Mutating a minibinder against a cyanobacterial pentapeptide repeat protein

We started from a 92-residue minibinder, set against a pentapeptide repeat-containing protein from Cyanophyceae. Nothing here was measured: every structure and every effect on binding was a computed prediction.

The target sequence: MFAKSSSQTRHLDLKGADLICASLSGANLSNANFKGADLSGANLNAANLSAAELTNTSLMETRLTQANLNNASLCNANLRFADLRNANLSHADLSKAHLCHTNLKGANLQNANLTGAFLRGANLEGVDLSTVCLCKTVMPDGQIENRDCTEIETL

The starting design: MLAEMVKRILEAKGLKPVEVSEEPDAPQGVGFDEKTGEIHIFKNSSPPTIIRKKLDDEEREEFESLSPEEKEEFARELAEDLIELLRLLMSQ

The binder sat against loops near the target's N-terminus. Along the binder's third strand, Thr49 and Ile51 rested on target Ala22 and Leu19, Arg52 held target Asp18 through backbone hydrogen bonding and a salt bridge, and Lys53 reached the backbone of target Lys15. Just beyond, binder Asp56 and Glu58 paired with the charge of that lysine. From the third helix, Glu77 and Asp81 met target Arg10, Leu85 and Leu89 lay against target leucines, and the terminal Gln92 covered target Ser23 to Ser25. This was the first working design, meaning the best so far, on which each new design was built and against which it was judged.

1. The first design changed Lys53 to Gln, Asp81 to Glu and Gln92 to Arg, and the predicted verdict was strongly destabilizing for binding. No reliable complex emerged, so there were no new contacts to inspect. All three original residues had hydrogen-bonded to target backbone, at Lys15, Asp13 and Ser25 respectively. Such bonds depend on reach, which even the charge-preserving step from Asp to Glu alters, but no one mutation could be blamed.

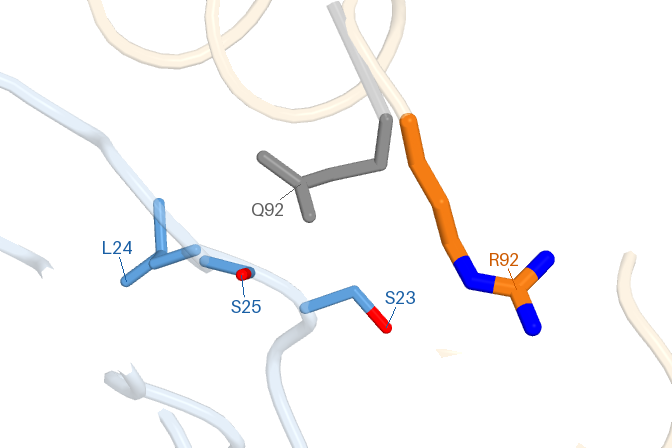
Gln92 to Arg, laid onto the earlier design's pose beside target Ser23, Leu24 and Ser25, with the old side chain gray, the new one orange and the target's residues blue. Only one of the repeated predictions is pictured each time, with dashes for its possible hydrogen bonds; a bond that most other predictions lack is treated as absent in the text.

2. With Ile51 to Ser, Lys53 to Ile and Glu77 to Trp, there was reason to expect much weaker binding. The model could not place this binder with any certainty. Serine offered little to target Leu19, where Ile51 had packed, isoleucine could not donate the side-chain hydrogen bond of Lys53, and tryptophan removed a charge that had paired with target Arg10. Any of these could have mattered.

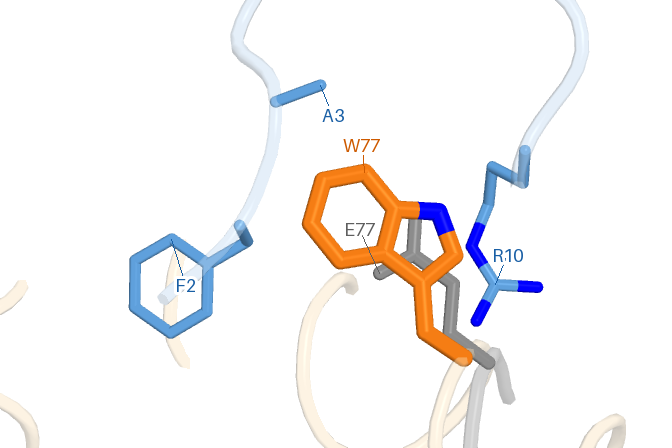
Glu77 to Trp, with target Phe2, Ala3 and Arg10.

3. The design carrying Ile51 to Ala, Arg52 to Glu and Leu85 to Phe was predicted to bind far less tightly than the working design. It too lacked a dependable pose. The charge reversal put an acid where Arg52 had bridged to target Asp18, plausibly turning attraction into repulsion. Alanine also shortened the side chain facing target Leu19, while phenylalanine had to fit a ring where Leu85 had met target Leu14 and Leu19.

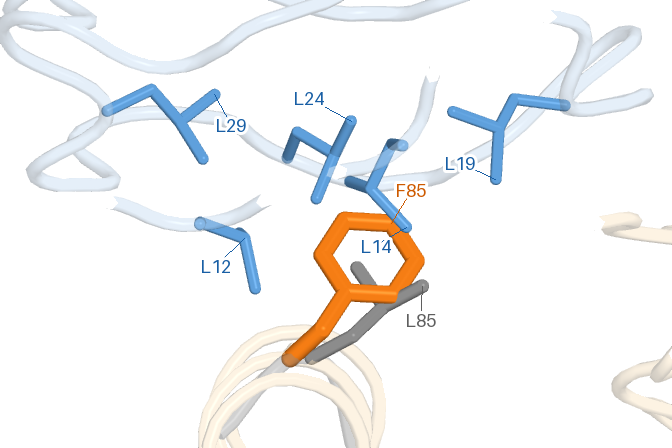
Leu85 to Phe, with target Leu12, Leu14, Leu19, Leu24 and Leu29.

4. Under Ile50 to Arg and Leu88 to Met, modelled binding was far better. Leu88 had only grazed the target, whereas Met88 packed against target Leu12 and Leu29, perhaps because a long, unbranched, flexible side chain could settle between them. Arg50, like the isoleucine before it, only skirted target Asp18, though its charge suited that neighbor. Binder Thr49 gained a hydrogen bond to the backbone of target Ser23, Arg52 packed against target Asp18 and Leu85 reached target Leu12, while Leu89 loosened from target Leu24. The two mutations could not be credited separately, and both entered the working design.

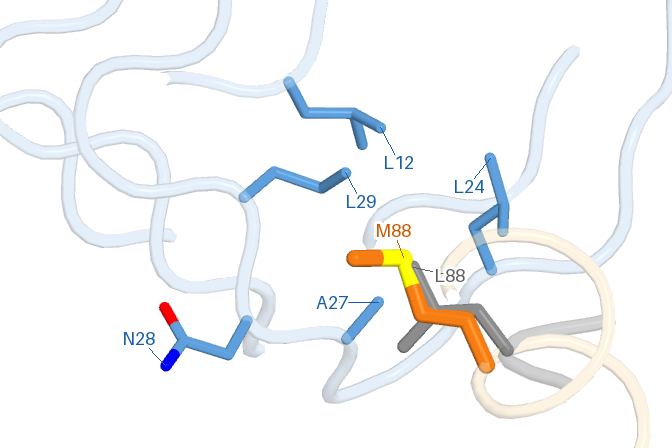
Leu88 to Met, with target Leu12, Leu24, Ala27, Asn28 and Leu29.

5. For Met1 to Asp, Arg50 to Ser and Met88 to Ala, the computed verdict was heavily destabilizing. The binder no longer found a convincing position. Met1 had made no lasting contact and Arg50 only a marginal one, so the most visible cost lay at position 88, where alanine was presumably too short to reach target Leu12 and Leu29.

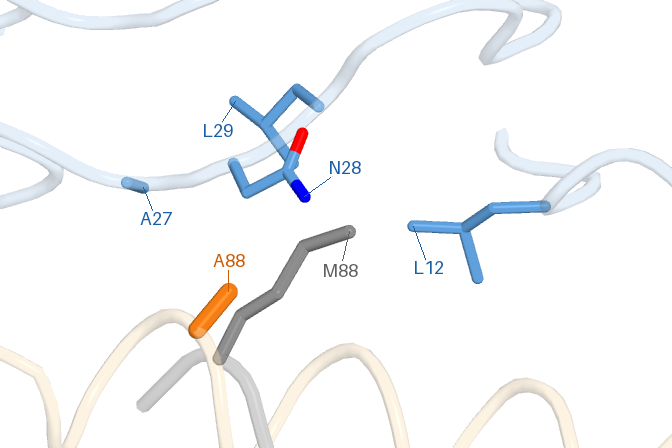
Met88 to Ala, with target Leu12, Ala27, Asn28 and Leu29.

6. Changing Arg50 to Glu, Asp56 to Thr and Glu84 to Gln gave reason to expect weaker binding. Thr56 lost the salt bridge to target Lys15 and only brushed it. Glu50 stayed at the fringe of target Asp18, but neighboring Arg52 lost both its packing and its salt bridge there, possibly because the added acid disturbed the pairing. Binder Gln92 also slipped from target Ser23. New packing by Gln84 on target Leu12 evidently did not compensate.

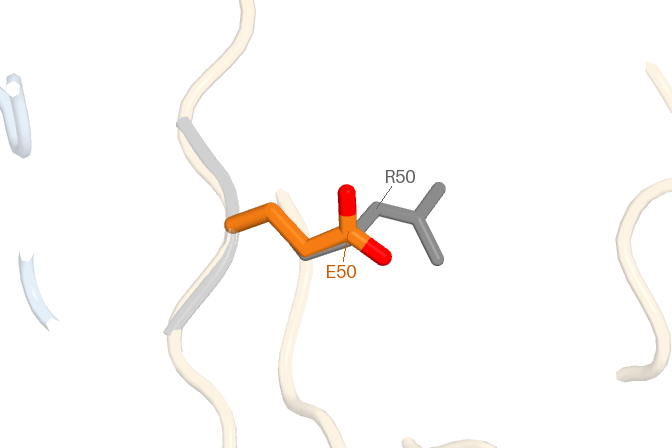
Arg50 to Glu, with no target residue close enough to be drawn.

7. The design with Met1 to Asp, Glu64 to Leu and Leu89 to Ala was modelled as binding far less tightly. Positions 1 and 64 had no stable target contact before or after, and Ala89, like Leu89, only skimmed target Ser23 and Leu24. The nearby packing shifted: binder Leu85 lost target Leu12 and gained Leu24, Met88 picked up target Ala27, and Arg52 no longer packed on target Asp18. These modest changes did not explain so large a drop.

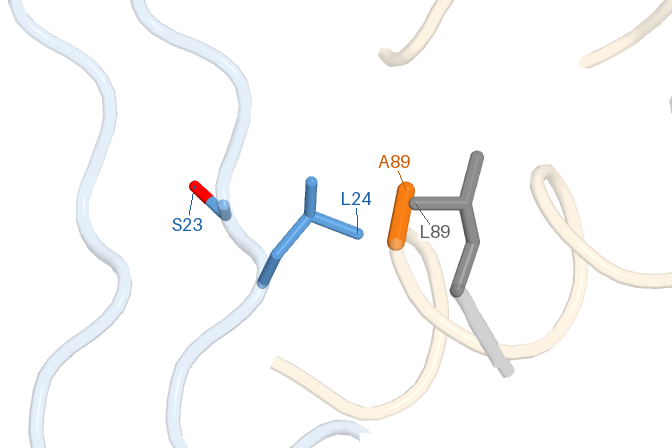
Leu89 to Ala, with target Ser23 and Leu24.

8. Under Glu59 to Leu and Glu80 to Thr, predicted binding was far worse. Glu59 had sat near the like charge of target Asp13, which might have looked worth removing, but it had also formed a salt bridge with target Lys15. Leu59 could not, and the bridge from binder Asp56 to that lysine vanished too. Position 80 held no regular contact in either form, so the loss of acidic partners for Lys15 was the likelier cause.

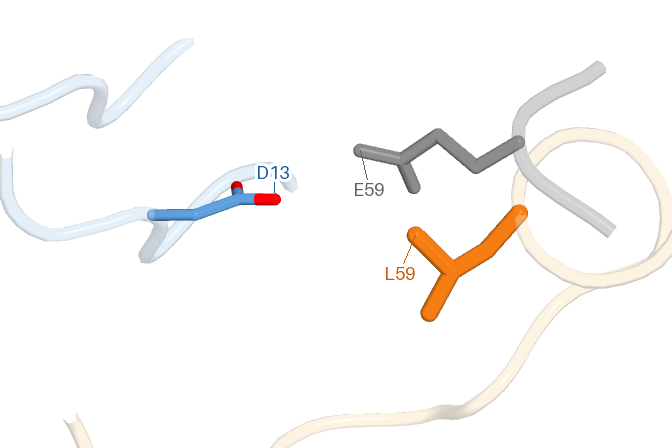
Glu59 to Leu, with the old binder laid onto the new pose beside target Asp13.

9. For Ile51 to Trp, Met88 to Ile and Gln92 to Asn, the predicted verdict was strongly destabilizing. Trp51 actually touched more of the target, adding Leu14 and Ala17 to Leu19, and binder Asp81 gained packing on target Asp13. But branched Ile88 fell back from target Leu12 and Leu29, and the shorter Asn92 kept only target Leu24, giving up the bond to the Ser25 backbone. Binder Thr49 lost its bond to target Ser23, and Leu85 lost target Leu12. Extra contact in one place apparently could not repay lost reach elsewhere.

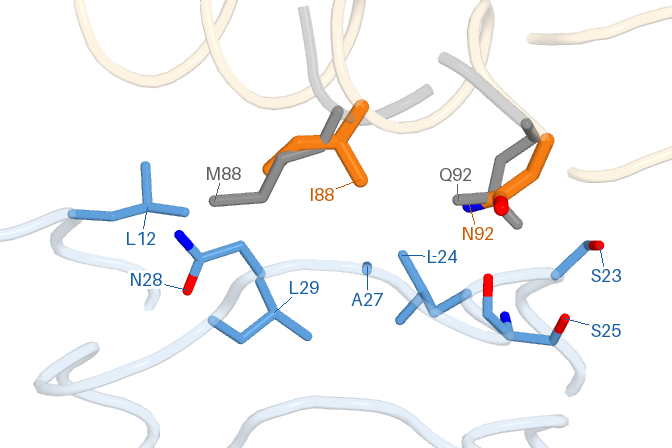
Gln92 to Asn and Met88 to Ile, with target Leu12, Ser23, Leu24, Ser25, Ala27, Asn28 and Leu29.

10. With Lys35 to Glu, Ile41 to Val and Leu66 to Ala, there was reason to expect stronger binding. None of these positions, two in loops and one in the second strand, held a persistent target contact before or after. The only interface change was that binder Arg52 stopped packing on target Asp18, so the contacts left the gain unexplained. All three mutations were carried into the working design.

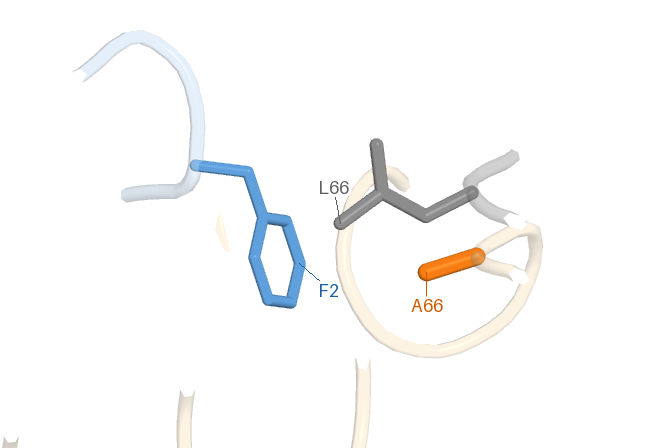
Leu66 to Ala, with target Phe2.

11. The design combining binder Ala12 to Glu, Arg50 to Ile and Met88 to Glu was predicted to bind less tightly. Glu88 left target Leu12 and Leu29 for Ala27 and Asn28, hydrogen-bonding to the latter's backbone, as one might expect of a charged group avoiding leucines. Binder Glu84 gained a salt bridge to target Arg10, while Glu77 lost its packing there. Position 12 stayed off the interface and position 50 remained marginal. The new polar contacts seemed a poor trade for hydrophobic packing.

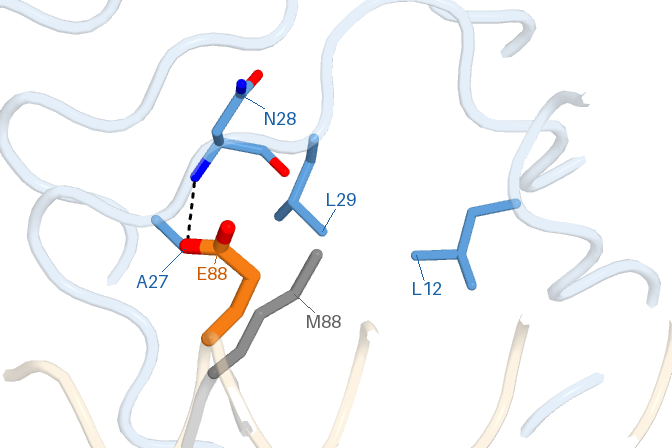
Met88 to Glu, with target Leu12, Ala27, Asn28 and Leu29.

12. Under Gly31 to Ala, Ser46 to Pro and Pro48 to Val, computed binding was better. Ala31 and Pro46 stayed clear of the target, and Val48 came only within grazing distance of target Cys21 and Ser23. However, binder Pro47 now packed on target Ser23, and Gln92 regained its packing on target Ser25. Moving a proline may have reshaped the loop leading into the third strand, although no mutation was tested alone. This became the working design.

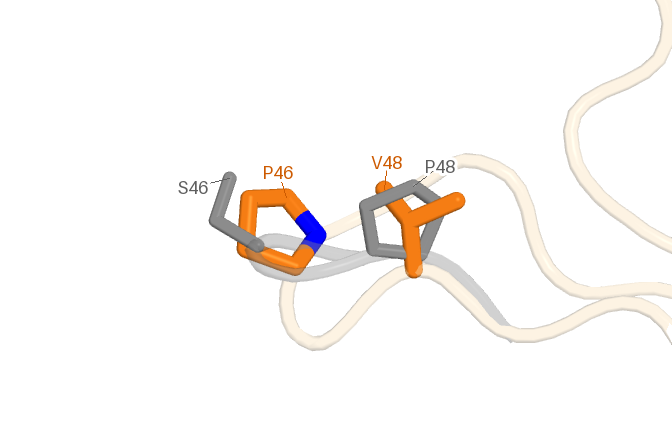
Pro48 to Val and Ser46 to Pro, with no target residue close enough to be drawn.

13. For binder Ala12 to Glu, Glu19 to Pro and Leu78 to Arg, the modelled verdict was destabilizing. None of these sites engaged the target in either form, yet binder Gln92 lost its packing on target Ser25. A charge replacing a leucine in the third helix may have unsettled the binder itself, but the contacts offered little explanation.

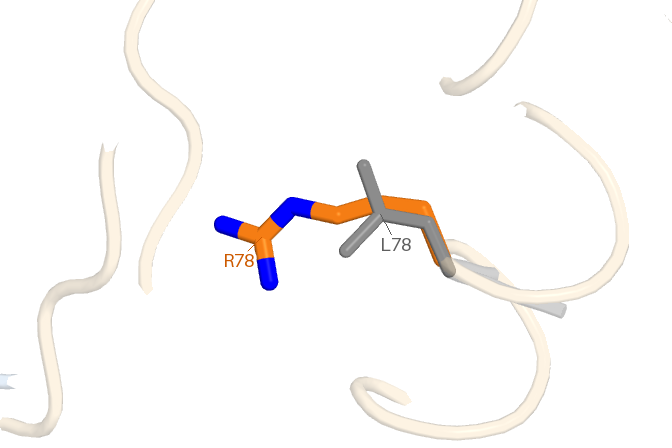
Leu78 to Arg, with no target residue close enough to be drawn.

14. With binder Gln28 to Asn, Ile39 to Phe and Leu89 to Ile, there was reason to expect binding to be neither stronger nor weaker. The first two positions stayed off the interface, and Ile89 brushed target Ser23 and Leu24 much as leucine had. Binder Met88 recovered packing on target Leu12, which had lapsed along the way, but without a clear benefit, and the working design stayed as it was.

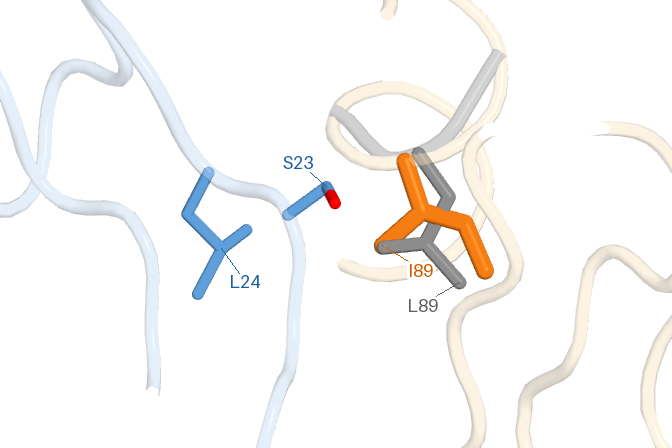
Leu89 to Ile, with target Ser23 and Leu24.

15. The design with Pro47 to Ala and Glu59 to His was predicted to bind far less tightly. It yielded no trustworthy pose. Pro47 had rested on target Ser23, and Glu59 had both packed against target Lys15 and paired with its charge. Histidine, like leucine in design 8, could not supply that negative charge, although the loss of the proline may have contributed as well.

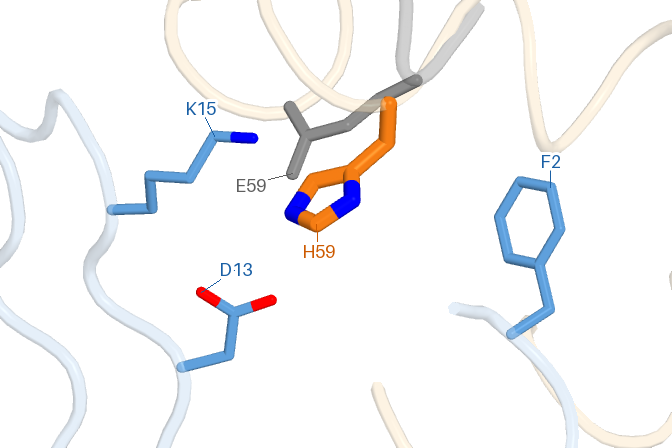
Glu59 to His, laid onto the earlier design's pose beside target Phe2, Asp13 and Lys15.

The best overall was design 12, which had a confidently modelled interface and was predicted to bind far better than the start. It carried Ile50 to Arg and Leu88 to Met from design 4, Lys35 to Glu, Ile41 to Val and Leu66 to Ala from design 10, and its own Gly31 to Ala, Ser46 to Pro and Pro48 to Val.

The final sequence: MLAEMVKRILEAKGLKPVEVSEEPDAPQGVAFDEETGEIHVFKNSPPVTRIRKKLDDEEREEFESASPEEKEEFARELAEDLIELLRMLMSQ

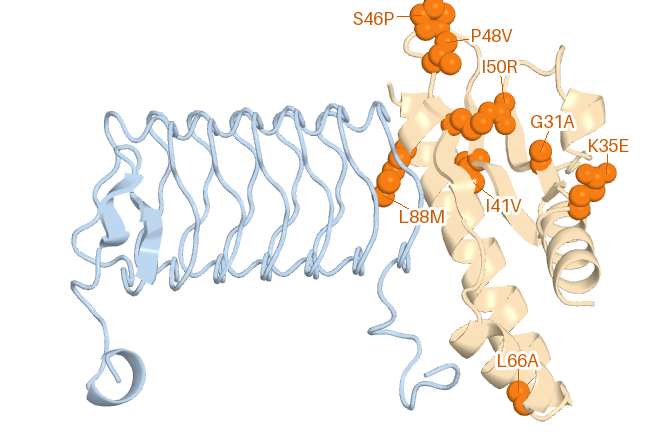
The whole final complex, with the target pale blue, the binder pale orange and the side chains that differ from the start as orange spheres.

So what did this target want? Mutations always came in groups, so the preferences at single positions remained inferences. On the charged part of the site, the predictions favored complementary partners: acids at binder positions 56 and 59 for target Lys15, Asp81 for target Arg10 and the backbone of Asp13, and Arg52 for target Asp18. In the final complex, binder Lys53 also paired with target Asp13, and Glu77 lay against target Arg10.

On the leucine-rich part, they favored aliphatic side chains of suitable reach: binder Ile51 on target Leu19, Leu85 on target Leu12 and Leu14, and a flexible Met88, which ended on target Ala27 and Leu29. Around target Ala22 to Ser25, they favored Pro47 for packing, with Thr49 and a full-length Gln92 both packing and bonding to the backbone. Arg50 accompanied the largest gain despite its slight contact, and position 89 tolerated isoleucine.

The predictions argued against removing the acids near target Lys15, placing acids at binder positions 50 or 52 beside target Asp18, and making position 88 small, branched or charged. They also cautioned against judging by contacts alone, since designs that added contacts could fare worse, and mutations away from the interface moved predicted binding in both directions.